Target: acyl-CoA-binding protein homolog from Phlebotominae

Target sequence: MSLDEKFNEAAKTAREISDKVTKEEWMEVYALYKQATEGDNYRGRPSMGDIRGKALWQAWFNLIGMDQCEAKEKYITFVEQLCQVHRTNLN

Starting minibinder sequence: SREEKRAELKKFVRELADYFKGFEPPIWIANSFLKDDFSEYFTDEEIKEIIKEEFKASGVKFTLN

A model of the two together, with the target as the first chain:
């Protein structure tokens, strides 16, 4: 399977296990997905009073400079690890 | 007022919907981003109902947990 095909399968798996992961794990899935699909976070930093967007913004911003192909590979690996930790089979 | 806080909560839920586009988050994840700011004014159940309402209006799919 191509890198893009593997990535798309991992994204499907991530949606299937989203109710079984911790918030911290879900945030990492989110950040890697955004980096893999949209690249570096160039959105403006949210205001100090918007802690909801700030956490999501920061998680993605922390990956700035990561190549999109690298982000796809890390995403695939991380989703596989989540399946093992939560005893869910990846197909 | 509580009414002003409800409008603020709805605004923030719509902002979350934008960040969650394509993810189908569980409601507990969405609630976890909001409850610290709004738990003084609303119960968890009230916040979750607003999340469901606003996500439906925005076309964002979600799971019920």
């Amino acid at each position: 399977m191509s890198l893009d095909e593997k990535f798309n399968e991992a994204a499907k798996t991530a949606r299937e296990i989203s109710d079984k992961v911790t918030k911290e794990e879900w945030m990492e899935v989110y950040a890697l997905y955004k980096q893999a699909t949209e690249g570096d976070n160039y959105r403006g930093r949210p205001s100090m009073g918007d802690i909801r967007g700030k956490a999501l913004w920061q998680a993605w911003f922390n990956l700035i400079g990561m190549d999109q192909c690298e982000a796809k590979e890390k995403y695939i690996t991380f989703v596989e690890q989540l399946c093992q930790v939560h005893r869910t089979n990846l197909n | 007022s509580r009414e002003e806080k409800r409008a603020e909560l709805k605004k923030f839920v719509r902002e979350l919907a934008d960040y969650f586009k394509g993810f189908e988050p569980p409601i507990w994840i969405a609630n976890s981003f909001l409850k610290d700011d709004f738990s003084e004014y609303f119960t968890d159940e009230e916040i979750k109902e607003i999340i469901k309402e606003e996500f439906k209006a925005s076309g964002v799919k979600f799971t019920l947990n």

All structures and binding effects here are computed predictions, with no experimental measurements behind them.

## Trial 1

What does F12→E + E15→R do? In the binder's first helix, F12 rests against target R52, and E15 sits near the like-charged target D50.

Prediction: The effect is positive, and this becomes the running best. E12 forms a salt bridge with target R52, despite lying near D50, and R15 packs against target D50. Better charge matching is the likely reason, though neither substitution is tried alone.

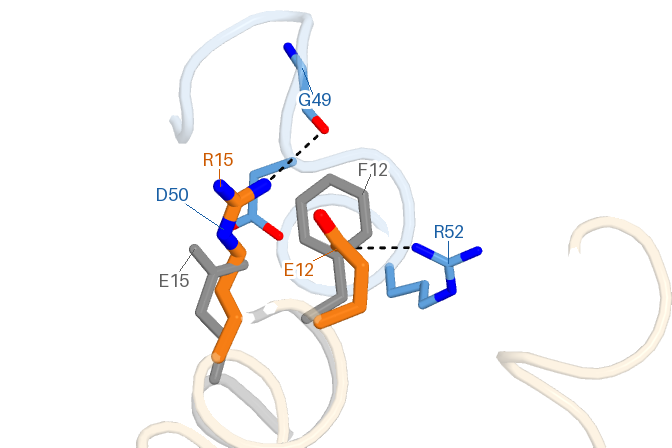
F12→E + E15→R beside target D50 and R52, with old side chains gray, new ones orange and target residues blue. In every panel, a dashed line is a polar contact in that particular model; the text follows the consensus of the predictions, so the two can differ.

## Trial 2

How does L16→F + I29→D fare? Binder L16, in the first helix, touches target R52; I29, in the second, lies against target K23 and W26.

Prediction: A large loss, with no reliable placement of the binder. The ring may crowd position 16, or aspartate may pay a price for burying its charge beside tryptophan.

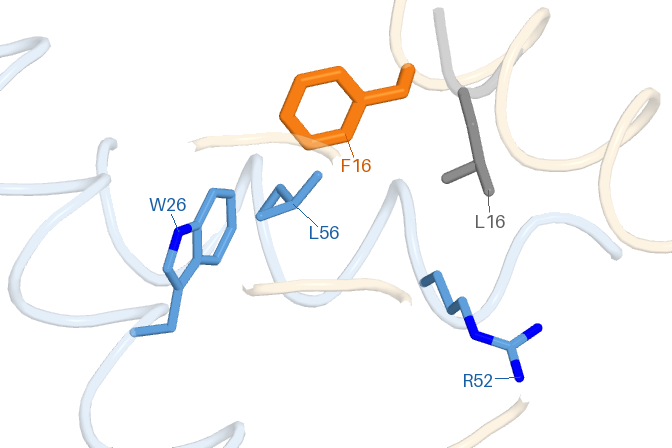
L16→F near target W26, R52 and L56.

## Trial 3

What follows from W28→T + L34→E in the second helix? Binder W28 leans on target K23, and L34 on target R52.

Prediction: The complex is strongly destabilized, and its arrangement is uncertain. Both substitutions remove nonpolar surface, which a possible charge pairing with target R52 apparently cannot replace.

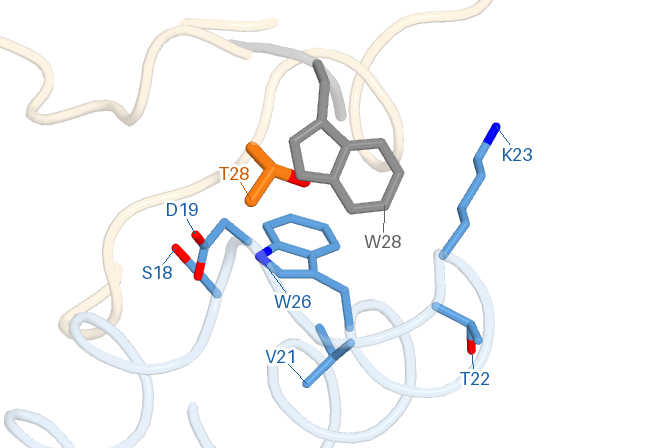
W28→T laid onto the earlier design's pose, near target S18, K23 and W26.

## Trial 4

What about S32→D + F33→L? Binder S32 hydrogen-bonds to target K23, while neighbouring F33 contacts target K23, M27, R52 and L56.

Prediction: Binding weakens. D32 makes a salt bridge with target K23, but L33 retains only its packing and backbone hydrogen bond with target R52. Losing the ring's reach probably outweighs the new charge pair.

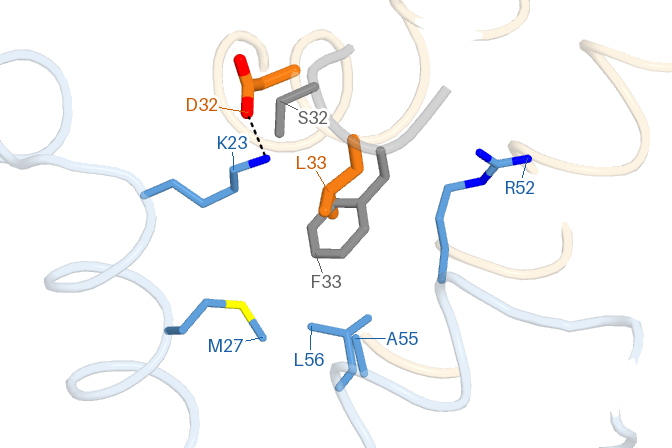
S32→D + F33→L among target K23, M27, R52 and L56.

## Trial 5

How does the complex respond to F20→A + F38→I? Binder F20, in the first helix, sits against target W26 and L56; F38, in the second, only grazes target R52.

Prediction: The pair is highly damaging and yields no dependable binding geometry. Alanine probably leaves a gap in a hydrophobic patch, although F38 could matter to the binder's own fold.

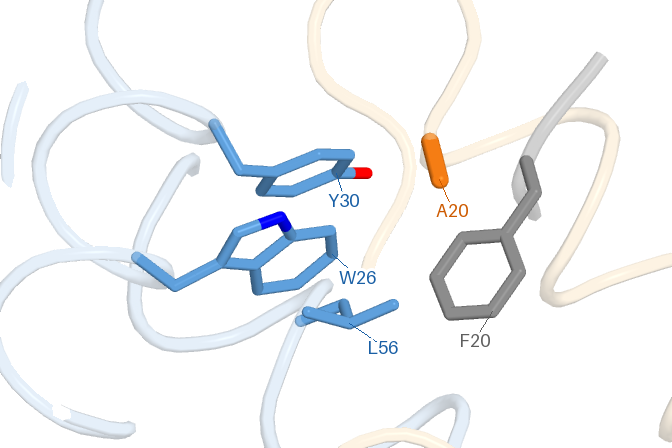
F20→A beside target W26, Y30 and L56.

## Trial 6

What comes of L16→Y + F33→Y? Binder L16 touches target R52, and F33 nestles among target K23, M27, R52 and L56.

Prediction: The effect is strongly negative, leaving the binder's position unresolved. Position 16 may lack room for a ring, consistent with trial 2, or the added hydroxyl at 33 may find no partner.

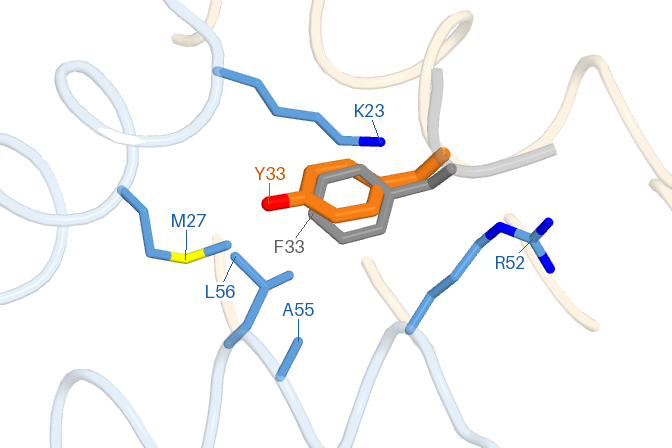
F33→Y near target M27, R52 and L56.

## Trial 7

Does K21→Q + L64→N matter? Both binder residues lie in loops, without lasting target contacts.

Prediction: A gain, giving a new running best. Q21 just brushes target K34, N64 stays clear, and binder L16 loses contact with target R52. These contacts explain little, though removing a positive charge near a target lysine may help.

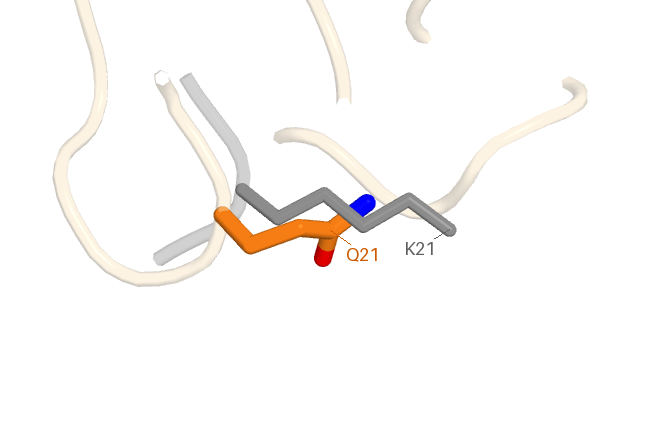
K21→Q, with no target residue close enough to draw.

## Trial 8

What happens when R15→E + N64→L restores two starting residues? Binder R15 lies against target D50, while N64 makes no persistent contact.

Prediction: The complex is destabilized. Neither replacement holds on to the target, and hydrogen bonds disappear from binder Y19 to target D50 and from binder W28 to the target's S18 backbone. Repulsion between E15 and target D50 is a plausible cause.

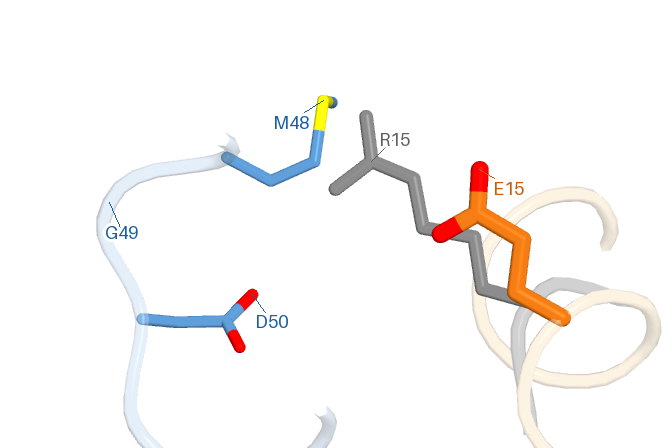
R15→E near target M48, G49 and D50.

## Trial 9

Where does F23→V + S32→D lead? In the loop between the binder's first two helices, F23 contacts target W26, Y30 and Y33; S32 hydrogen-bonds to target K23.

Prediction: Binding strengthens greatly, and the pair joins the running best. V23 keeps target W26 and Y30, and D32 forms a salt bridge with target K23. Binder L16, P25 and W28 pick up target R52, W26 and V21, respectively, although binder Y19 loses its hydrogen bond to target D50. The smaller valine may let the loop settle closer. D32 also appeared in trial 4, which points to F33→L as the likelier problem there.

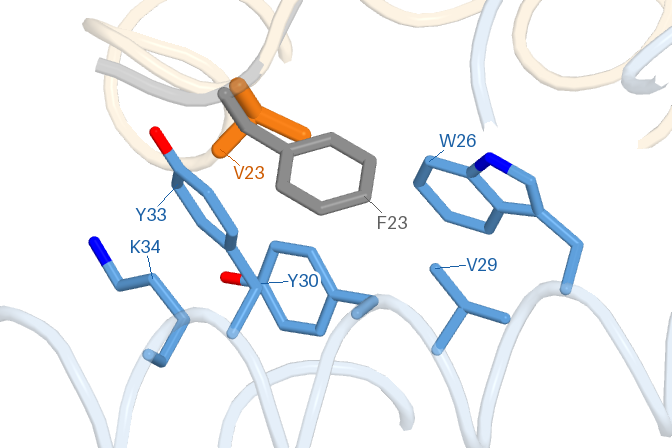
F23→V beside target W26, Y30 and Y33.

## Trial 10

What is the effect of Q21→K + P26→K in that loop? Binder Q21 skims target K34, and P26 rests on target S18 and W26.

Prediction: A large loss. K21 only brushes target K34 and E38, while K26 gains a salt bridge to target D19 and a hydrogen bond to the target's E16 backbone. However, binder F20 and P25 lose target Y30 and W26, respectively. Proline's rigidity may be worth more than the new polar bonds.

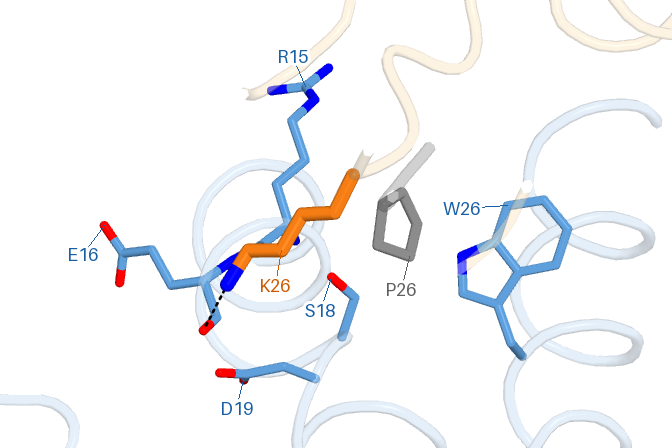
P26→K near target E16, S18, D19 and W26.

## Trial 11

How about G22→S + P26→D, also in the loop? Binder G22 hydrogen-bonds through its backbone to target Y33, and P26 meets target S18 and W26.

Prediction: The pair is severely damaging, with no trustworthy docked structure. Glycine permits unusual backbone angles and proline restricts them, so replacing both may distort the loop.

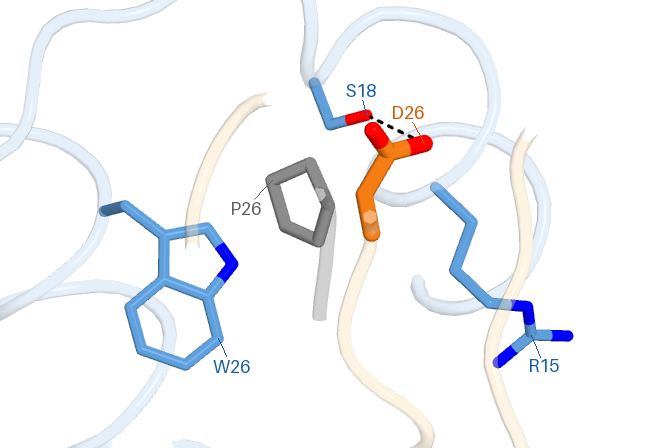
P26→D near target R15, S18 and W26.

## Trial 12

What does P25→S + D37→T bring? The binder's loop residue P25 touches target W26, while D37, in the second helix, forms a salt bridge with target R52.

Prediction: The effect is markedly negative. S25 still meets target W26, but T37 offers target R52 only a hydrogen bond. Despite some new contacts elsewhere, binder F20, G22 and V23 lose target Y30, Y33 and W26, respectively. Both the missing charge and a looser loop could contribute.

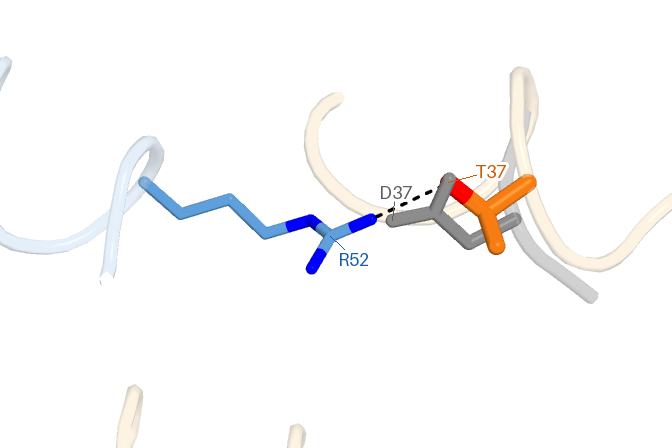
D37→T beside target R52.

## Trial 13

How do the longer side chains of V23→M + D32→E fare? Binder V23 contacts target W26 and Y30, and D32 pairs with target K23.

Prediction: Binding weakens sharply. M23 reaches target Y33 as well, as phenylalanine did, but E32 loses the salt bridge, and binder W28 slips off target K23. Extra length seems to spoil the fit even when charge is preserved.

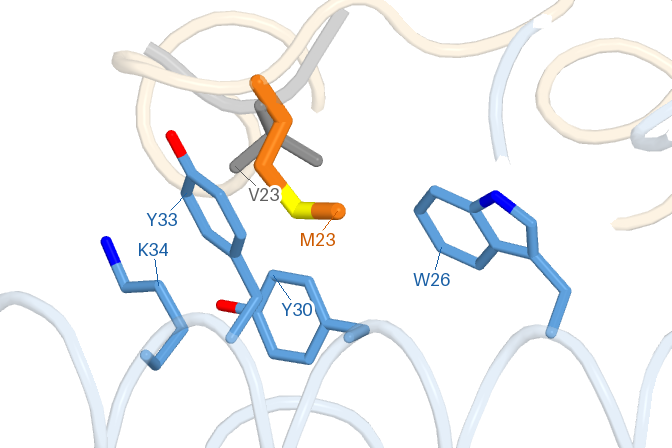
V23→M among target W26, Y30, Y33 and K34.

## Trial 14

What results from F20→L + L34→F? Binder F20 spans target W26, Y30 and L56, while L34 adjoins target R52.

Prediction: The complex is greatly destabilized. L20 no longer reaches target Y30, and F34 gains no new partner. Binder W28 and F33 also lose target K23 and M27, respectively. Moving bulk between these positions may shift the second helix.

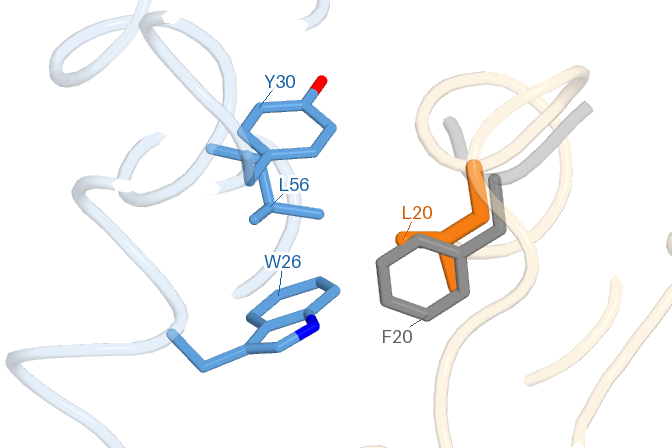
F20→L beside target W26, Y30 and L56.

## Trial 15

What changes with Q21→K + F38→L? Both binder residues are peripheral, Q21 grazing target K34 and F38 grazing target R52.

Prediction: A large loss. K21 still brushes target K34, L38 makes no stable contact, and binder W28 leaves target K23. Such small changes do not explain the drop; charge repulsion or altered packing within the binder might.

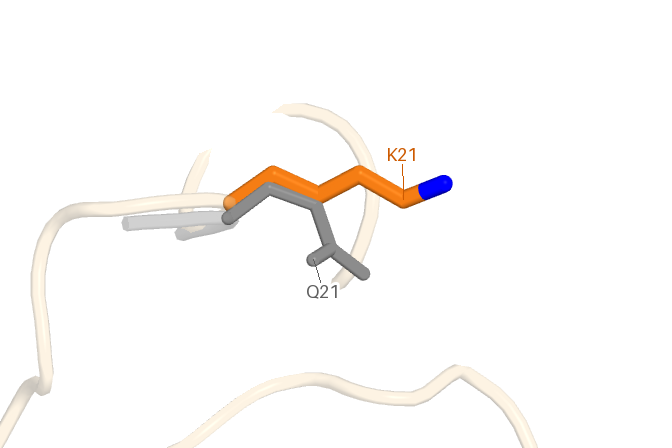
Q21→K, with no target residue near enough to show.

## Trial 16

How does F33→V + L34→Y turn out? Binder F33 contacts target K23, M27, R52 and L56, and L34 lies against target R52.

Prediction: The effect is strongly negative. Both replacements touch only target R52, and binder Y19, P26 and W28 lose target G53, W26 and K23, respectively. Valine, like leucine earlier, seems too small for the space phenylalanine fills.

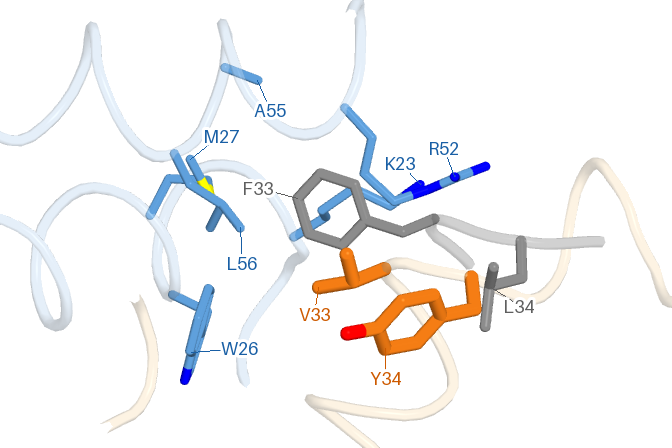
F33→V + L34→Y near target K23, M27, R52 and L56.

## What the predictions favor

The best design overall comes from trial 9 and carries F12→E + E15→R + K21→Q + F23→V + S32→D + L64→N. It is predicted to be far better than the start, with a confidently modelled interface.

Final sequence: SREEKRAELKKEVRRLADYFQGVEPPIWIANDFLKDDFSEYFTDEEIKEIIKEEFKASGVKFTNN

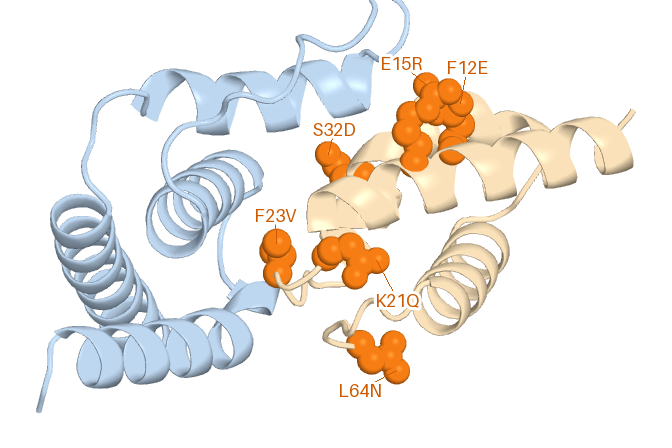
The whole final complex, target pale blue and binder pale orange, with side chains that differ from the start as orange spheres.

Substitutions always come in pairs, so individual preferences are inferences. The predictions favor a hydrophobic centre: binder F20 against target W26, Y30 and L56, and binder F33 against target K23, M27, R52 and L56. Around them, binder Y19 and W28 supply further rings, while L16, I29 and L34 supply aliphatic packing.

At the edges, they favor complementary charges: binder E12 and D37 for target R52, binder R15 for target D50, binder E24 for target R15, and the short binder D32 for target K23. In the binder's loop, they favor neutral Q21, G22, compact V23, and prolines at 25 and 26 against target W26.

In the binder, the predictions argue against shrinking F20, W28 or F33, placing rings at 16 or 34, lengthening 23 or 32, returning lysine to 21, and trading the loop's prolines for polar residues.